# Fitting a minibinder to a MORN repeat protein

A site built mostly from β-strands poses a double chemical problem. Exposed backbone groups need hydrogen-bond partners, while a mixture of greasy, aromatic and charged side chains needs neighbours of suitable shape and polarity. Here that site belongs to a MORN repeat protein from Halteria grandinella, and the sequence may cover just one domain.

Target: MLDGKRDGYGIVYCTSTNNDAWLYECEWKQGSPINNGRFIWIYGVKKWNQWEGPLMSDYLLTGTGSWQDEDRYSYQGQFKQGRFHGQGKYIYPNGDFYQGEWMNNNRTGQGRFTNPNVTSYDGQQKEEKQVGVHKYYEKQGVLTKKQDHK

Starting binder, 66 residues: MKIKVEAEVDDDGRIMIYIFFDDDEDLDDDDDEVMYYLFELLKKFKGVDKENLRRLLRRFFPRRRR

In silico complex, binder last:
């Protein structure tokens, strides 16, 4: 049974009783998003957030995509059910960035944190904390320090 | 401009407004007209914050470049 609705390009505006608002733009099949899309979220007095990438039937990104917000934070990499997952690069407003492994929006496993004008360091993360031996490098790549975190 | 609009309220009380465009698509020719039309349409729904709606649409439909 078809309800007379086309599969195709569409936009959904969604709002809730707590002043949240979303806008989805993507290809649709029987009311479910498919393929790559874009959505923006505004929560209360907070700034906007935007995602782009493969939207699944749960209206969440799974696969390679991006996120950014009005405060100039951004992420480029893999997502699972709308969360940073797998390999990805997270950029802070001041230009610092972390590139490495992610799980459930948290830095995990191996990665490198870089201040592009000063230094960088490599090492393991667990729930966004440094663990184990970290190597610190000067801007020209010369190893200058090793430090064991816990 | 030909569009199909459907609205529903889900079990959590969220208002969802679906807007589907005809393949003939005048959309690609003038984002400002589409944005204005959608703003005038969507602002009439209860619970819609006009400032948030305007910011969302501006983000989605940037001015076409020459």
């Amino acid at each position: 049974m078809l309800d007379g609705k086309r599969d195709g390009y569409g936009i959904v505006y969604c709002t809730s009783t707590n002043n949240d608002a979303w806008l989805y733009e993507c290809e649709w099949k029987q009311g479910s998003p498919i393929n790559n899309g874009r959505f923006i979220w505004i929560y209360g007095v907070k700034k906007w957030n935007q995602w782009e990438g493969p939207l699944m039937s749960d209206y969440l990104l799974t696969g390679t995509g991006s996120w950014q917000d009005e405060d100039r934070y951004s992420y480029q990499g893999q997502f699972k059910q709308g969360r940073f997952h797998g390999q990805g690069k997270y950029i802070y407003p001041n230009g610092d960035f972390y590139q490495g492994e992610w799980m459930n929006n948290n830095r995990t496993g191996q990665g490198r944190f870089t201040n592009p004008n000063v230094t960088s360091y490599d090492g393991q993360q667990k729930e966004e904390k440094q663990v184990g031996v970290h190597k610190y490098y000067e801007k020209q790549g010369v190893l200058t320090k090793k430090q064991d975190h816990k | 401009m030909k569009i199909k609009v459907e609205a529903e309220v889900d079990d959590d009380g969220r208002i969802m407004i679906y807007i589907f465009f005809d393949d003939d698509e005048d959309l690609d020719d003038d984002d400002d007209e589409v944005m204005y039309y959608l703003f005038e349409l969507l602002k009439k729904f209860k619970g819609v914050d006009k400032e948030n709606l305007r910011r969302l649409l501006r983000r989605f439909f940037p001015r076409r470049r020459r």

Every structure and outcome here is computed, and none is a laboratory measurement.

The binder's second strand starts out paired with the target strand carrying Ile11, Tyr13 and Thr15, while its helices cover the neighbouring surface. All mutations are in the binder. Each design is made from, and compared with, the best so far, called the reference.

## Design 1: I15Q

What verdict would you give I15Q for binding the target?

Prediction: favourable; binding goes up.

Binder Ile15, in the second strand, shares a backbone hydrogen bond with target Thr15 and also rests against it. Gln15 keeps the bond but gives up the other contact. A polar side chain may suit this spot beside a threonine, although no new contact explains the gain. I15Q joins the reference.

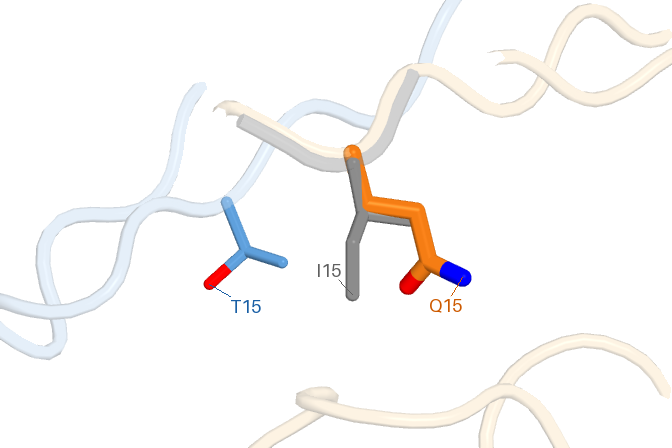
I15Q beside target Thr15, with the old side chain gray, the new one orange and target residues blue. In every panel, a dashed line is a polar contact in that particular model; some don't hold up in repeat predictions, and the text doesn't count them.

## Design 2: K4R and M16N

Can you say whether K4R with M16N raises binding?

Prediction: it does, by a large margin.

In the binder's first strand, Lys4 has no steady partner, whereas Arg4, with its broad hydrogen-bonding tip, reaches the backbone of target Asp7. In the second strand, Met16 lies against target Val12 and Cys14, and the smaller Asn16 only grazes that stretch. Binder Leu38 also gains contact with target Ile11. The new hydrogen bond is a plausible contributor, but neither mutation is tested alone. Both are carried forward.

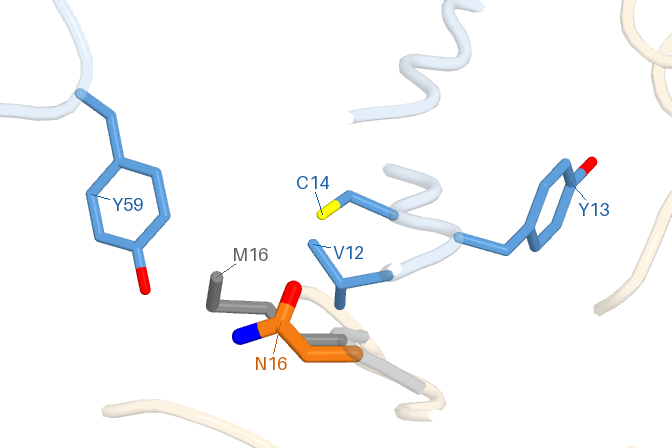
M16N with target Val12, Tyr13, Cys14 and Tyr59.

## Design 3: D23N

What would you expect if D23N were applied to the binder?

Prediction: expect roughly unchanged binding.

Binder position 23 lies in a loop and has no lasting target contact as either aspartate or asparagine, so its charge probably matters little. The reference stays.

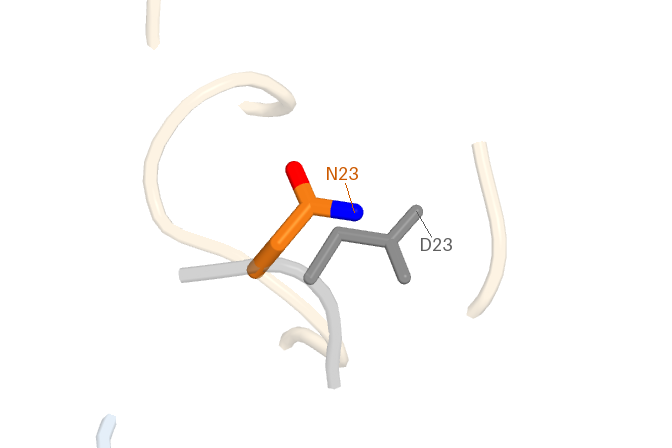
D23N, with no target residue close enough to draw.

## Design 4: R4H and L53I

Please excuse the basic question, but what do R4H and L53I do to affinity?

Prediction: they reduce it sharply.

Binder His4 touches target Met1 instead of bonding to the Asp7 backbone, and the salt bridge from binder Glu8 to target Arg6 disappears. In the third helix, Ile53 meets target Tyr13 just as Leu53 does. Histidine may be too short for arginine's job, though isoleucine's branching could also strain the helix. Neither is kept.

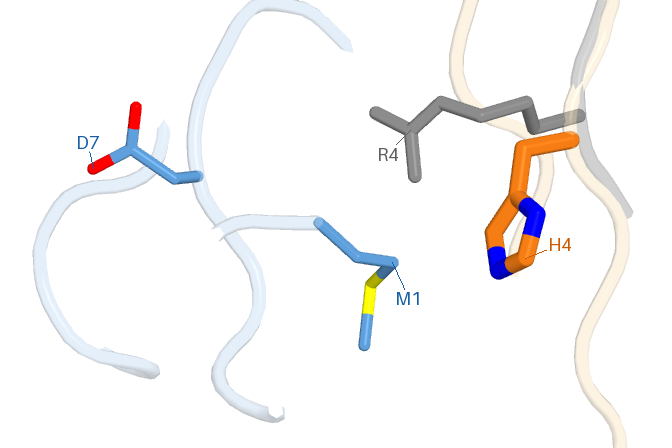
R4H with target Met1 and Asp7.

## Design 5: D24P

What is your verdict on D24P?

Prediction: favourable; binding improves.

Binder Asp24, at the start of the first helix, makes no steady target contact. Pro24 settles against target Tyr9, while binder Phe21 loses its side-chain contact with that ring. Proline often suits both the first turn of a helix and an aromatic neighbour, and either could help here. D24P enters the reference.

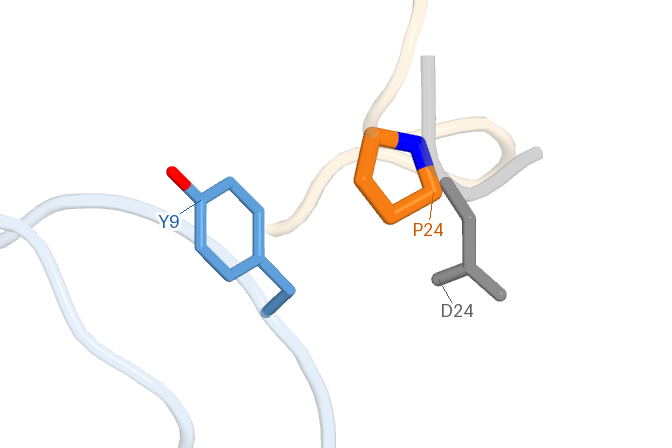
D24P beside target Tyr9.

## Design 6: I17Y and N52P

Would you say I17Y with N52P raises binding?

Prediction: it doesn't; it lowers it greatly.

In the reference, binder Ile17 pairs through its backbone with target Tyr13, and Asn52, in the third helix, hydrogen-bonds to the backbone of target Asn19. The variant cannot be placed reliably on the target, so its contacts are unknown. Tyrosine could crowd the paired strands, and proline cannot supply asparagine's hydrogen bond. Both are dropped.

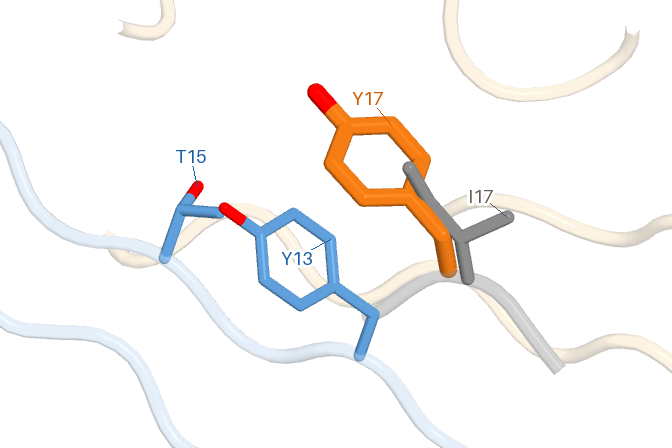
I17Y with target Tyr13 and Thr15.

## Design 7: I3V and Y36D

What would you expect from I3V together with Y36D?

Prediction: expect stronger binding, probably.

Binder position 3 is in the first strand and position 36 in the second helix. Neither holds a target contact before or after, so the contacts do not explain this result. An effect on the binder's own fold is possible. Both mutations join the reference.

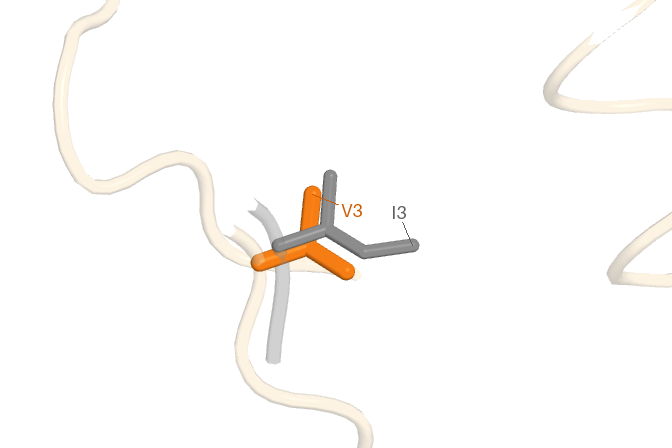
I3V, with no target residue near enough to show.

## Design 8: L42F and R64F

Another basic question: what do L42F and R64F do to affinity?

Prediction: they leave it about where it is.

Binder Leu42, in the second helix, leans on target Tyr13. The larger Phe42 also reaches target Ile11 and Leu23, but binder Ile19 and Leu38 lose their side-chain contacts with Ile11, suggesting an even trade. Position 64, in the binder's tail, stays unengaged. The reference stands.

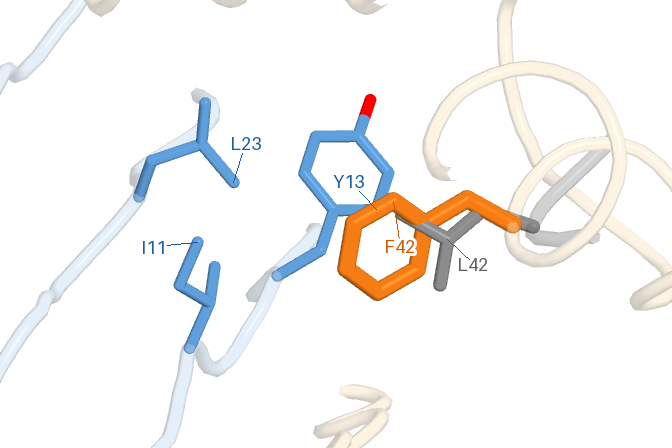
L42F among target Ile11, Tyr13 and Leu23.

## Design 9: R14E and F61L

How would you judge R14E with F61L?

Prediction: unfavourable; binding falls steeply.

Binder Arg14, in the second strand, touches target Thr15, Ser16 and Trp22 and hydrogen-bonds to the Lys139 backbone. Glu14 keeps only Thr15 and Ser16. Just past the third helix, binder Phe61 brushes target Arg38, while Leu61 has no steady partner, and neighbouring Phe60 loses target Phe39. Either the charge reversal or the missing ring could be responsible. Neither is retained.

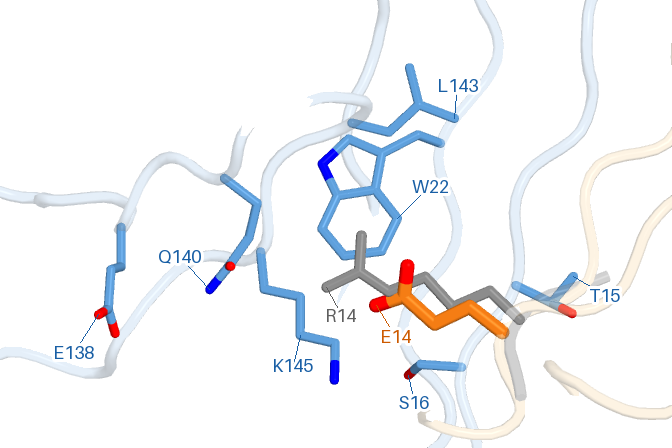
R14E with nearby target residues including Thr15, Ser16 and Trp22.

## Design 10: L42F

Does L42F on its own raise binding?

Prediction: it doesn't; binding is flat.

Binder Phe42 keeps target Tyr13 and adds Ile11, again at the expense of binder Ile19 and Leu38. The ring seems to redistribute hydrophobic contact without improving it. The match with design 8 suggests R64F does little there. The reference keeps Leu42.

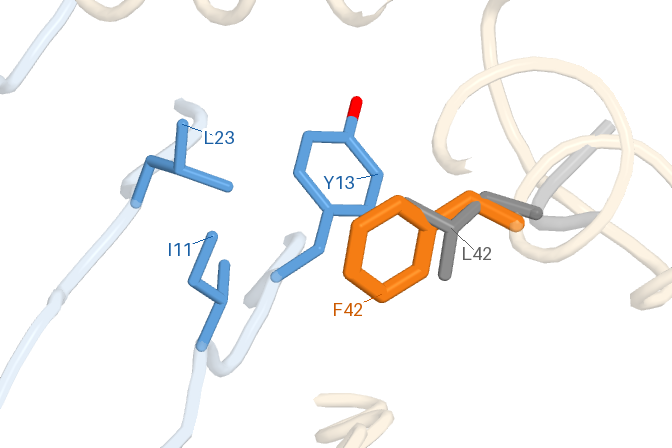
L42F alone, with target Ile11, Tyr13 and Leu23.

## Design 11: D12E and D49I

What would you expect if the binder carried D12E and D49I?

Prediction: expect much weaker binding, likely.

Both are binder loop positions with only glancing contacts, Asp12 with target Thr17 and Asp49 with target Tyr13 and Asn19. The variant has no trustworthy modelled position on the target. D49I is the more drastic change, and since aspartate often stabilizes turns and helix starts, it may disturb the approach to the third helix. Both are discarded.

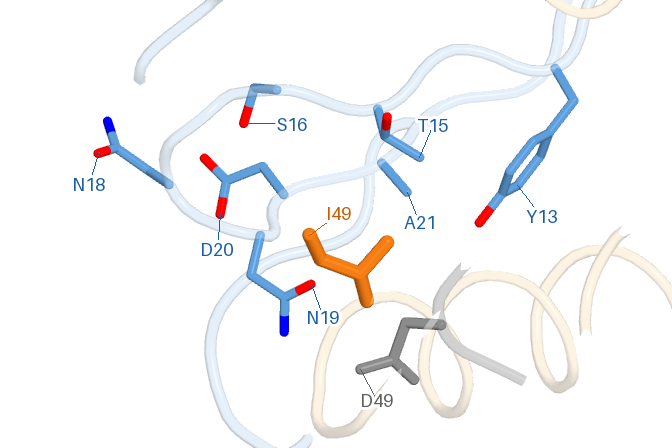
D49I laid onto the earlier design's pose, near target residues including Tyr13 and Asn19.

## Design 12: R14E and R64F

Simply put, what do R14E and R64F do to affinity?

Prediction: they leave it essentially alone.

Binder Glu14 retains only target Ser16 from arginine's partners. In the tail, previously unengaged position 64 now lays a ring against target Arg38 and Glu52, and binder Arg63 forms a salt bridge with target Glu25. These gains may offset a loss, or Arg14 may be dispensable, which would point to F61L in design 9. The reference is unchanged.

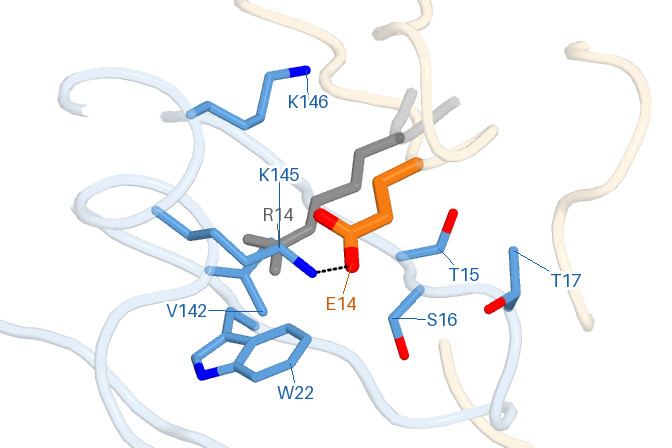
R14E with surrounding target residues including Thr15, Ser16 and Trp22.

## Design 13: R14N and Y18F

What verdict would you give R14N with Y18F?

Prediction: neutral; binding is flat.

Binder Asn14 touches target Ser16 and Trp22 but loses Thr15 and the bond to Lys139, another hint that arginine is optional here. Along the same strand, Phe18 keeps tyrosine's contacts with target Arg6, Val12 and Trp28, so the hydroxyl appears unnecessary. Neither mutation is adopted.

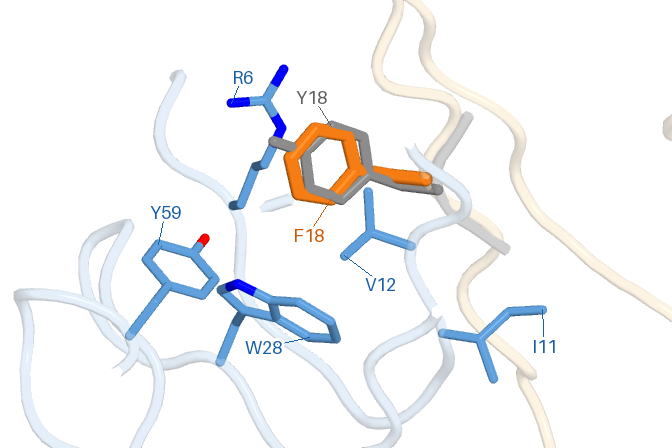
Y18F with target residues including Arg6, Val12 and Trp28.

## Design 14: R4H and E6K

Can you say whether R4H with E6K raises binding?

Prediction: it doesn't; it lowers it a great deal.

Binder His4 again loses the bond to target Asp7. Binder Lys6, also in the first strand, gives up glutamate's salt bridge with target Arg6 and touches Met1 instead. A positive charge near that arginine is probably unwelcome. Both designs containing R4H fare badly, which casts suspicion on it without isolating it. The reference stays.

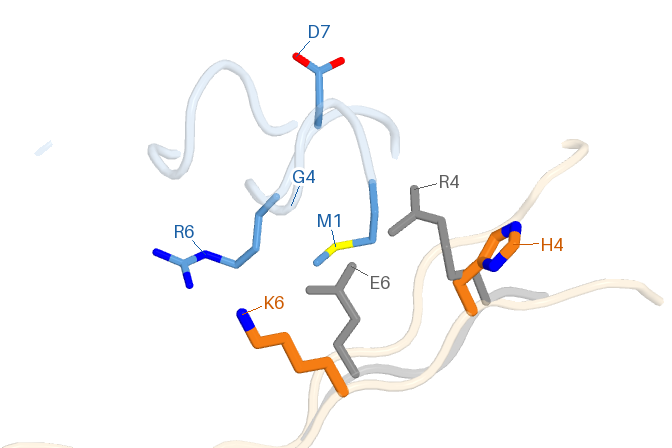
E6K and R4H with target Met1, Gly4, Arg6 and Asp7.

## Design 15: F21S

What would you expect of F21S?

Prediction: expect far weaker binding, likely.

Binder Phe21, at the end of the second strand, shares a backbone hydrogen bond with target Tyr9. With serine, no dependable arrangement of the complex emerges. Serine could form the same bond, so the large ring probably matters by supporting the strand or the surrounding hydrophobic packing. Phe21 remains.

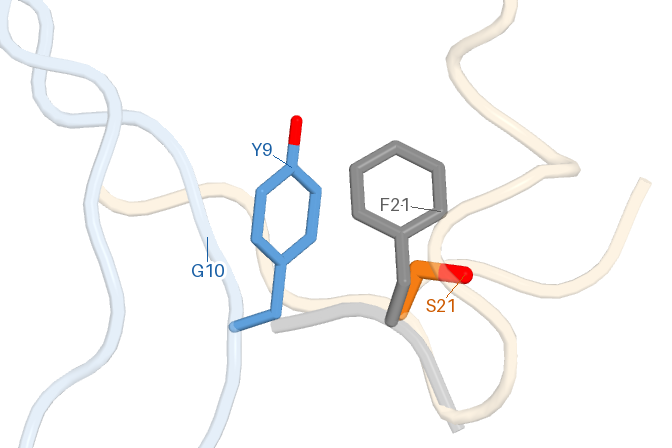
F21S near target Tyr9 and Gly10.

## Design 16: D12E

Pardon the plain question, but what does D12E alone do to affinity?

Prediction: it makes little difference.

Binder Glu12 keeps the loop's negative charge and loses only a faint contact with target Thr17. This makes D49I the likely cause of the drop in design 11. The reference keeps Asp12.

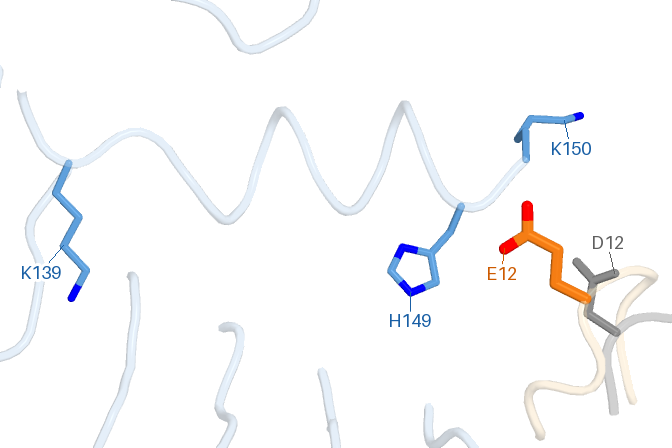
D12E with target Lys139, His149 and Lys150.

## Design 17: L57K

What is your verdict on L57K?

Prediction: unfavourable; binding goes down.

Binder Leu57, in the third helix, lightly touches target Leu23, and Lys57 has no steady contact. Next door, binder Leu56 loses target Ala21 and Trp22. A charge at the edge of this greasy patch may unsettle the helix's fit. L57K is left out.

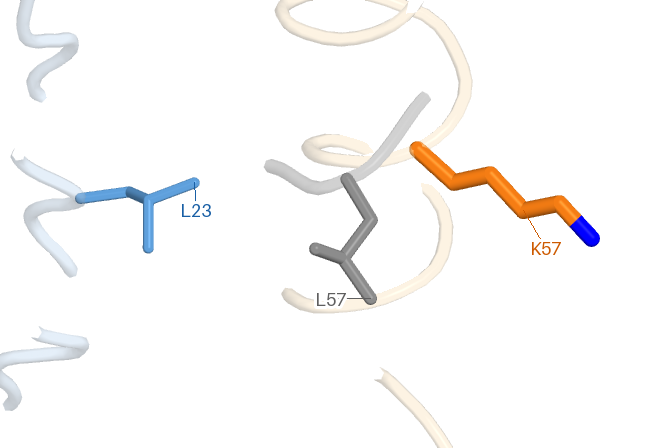
L57K near target Leu23.

## Design 18: V48F

Would you say V48F raises binding?

Prediction: it doesn't; it lowers it substantially.

Binder Val48, in the loop before the third helix, sits against target Tyr13. Phe48, despite its size, hardly reaches that residue. The space probably fits a compact side chain but not a ring. Val48 stays.

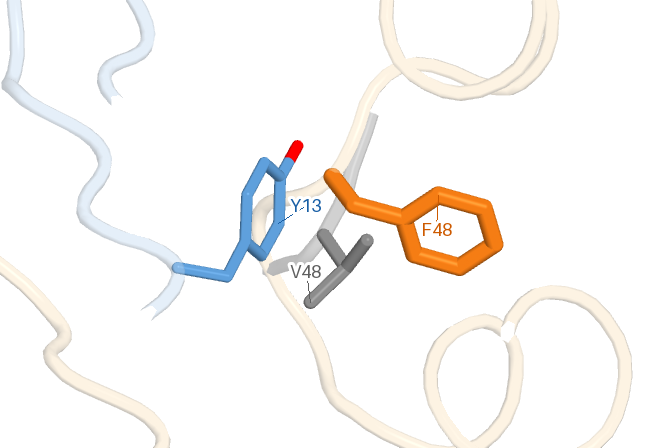
V48F beside target Tyr13.

## Design 19: Y18I

What would you expect if Y18I were applied?

Prediction: expect much weaker binding, probably.

Binder Ile18 still touches target Arg6, Val12 and Trp28, but the polar links nearby break: binder Arg4 loses target Asp7, and binder Glu6 loses target Arg6. Since phenylalanine is tolerated in design 13, a flat aromatic ring may be what organizes this corner. Tyr18 is retained.

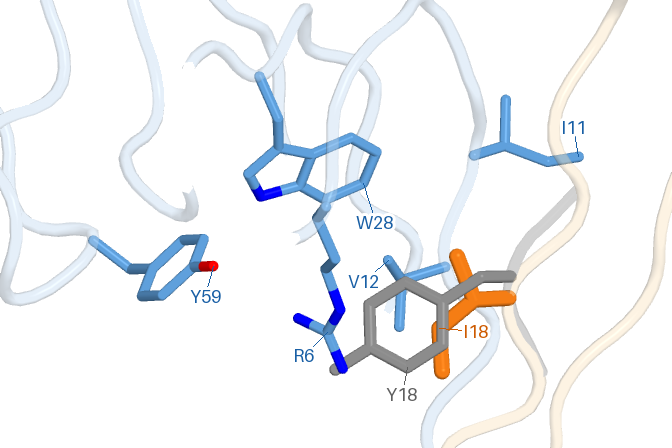
Y18I among target residues including Arg6, Val12 and Trp28.

## The resulting binder

Design 7 is the best overall, carrying I3V, K4R, I15Q, M16N, D24P and Y36D. Its interface is modelled with confidence, and its predicted binding is far stronger than the starting binder's.

Final binder: MKVRVEAEVDDDGRQNIYIFFDDPEDLDDDDDEVMDYLFELLKKFKGVDKENLRRLLRRFFPRRRR

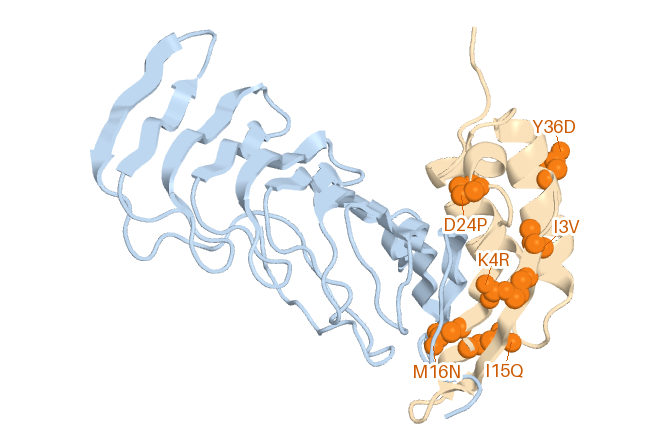
The whole final complex, with the target pale blue, the binder pale orange and side chains that differ from the start as orange spheres.

## What this target wants

The predictions favour a binder that extends the target's sheet, with binder residues 15, 17, 19 and 21 pairing through their backbones with target Thr15, Tyr13, Ile11 and Tyr9. They prefer glutamine to isoleucine at binder position 15, phenylalanine to serine at 21, and proline to aspartate at 24, beside target Tyr9.

Around target Arg6, Asp7 and Trp28, the favoured binder offers aromatic rings at 18 and 20, arginine at 4, and glutamates at 6 and 8. The evidence for positions 4 and 6 comes from paired mutations, and 8 and 20 are supported by contacts alone.

Target Tyr13 is surrounded by hydrophobic binder residues Leu42, Val48, Leu53 and Leu56. Extra bulk is tolerated at 42 but not at 48. The third helix also brings Arg55, Arg59 and Phe60 onto the surface around target Ile40 and Ile42, though these binder positions go untested. Binder positions 12, 23 and probably 14 and 64 have some freedom.

The predictions argue against losing the ring at binder position 18 or 21, putting lysine at 57, or putting phenylalanine at 48. With less certainty, they also disfavour R4H, E6K, D49I, F61L and the combination of I17Y with N52P.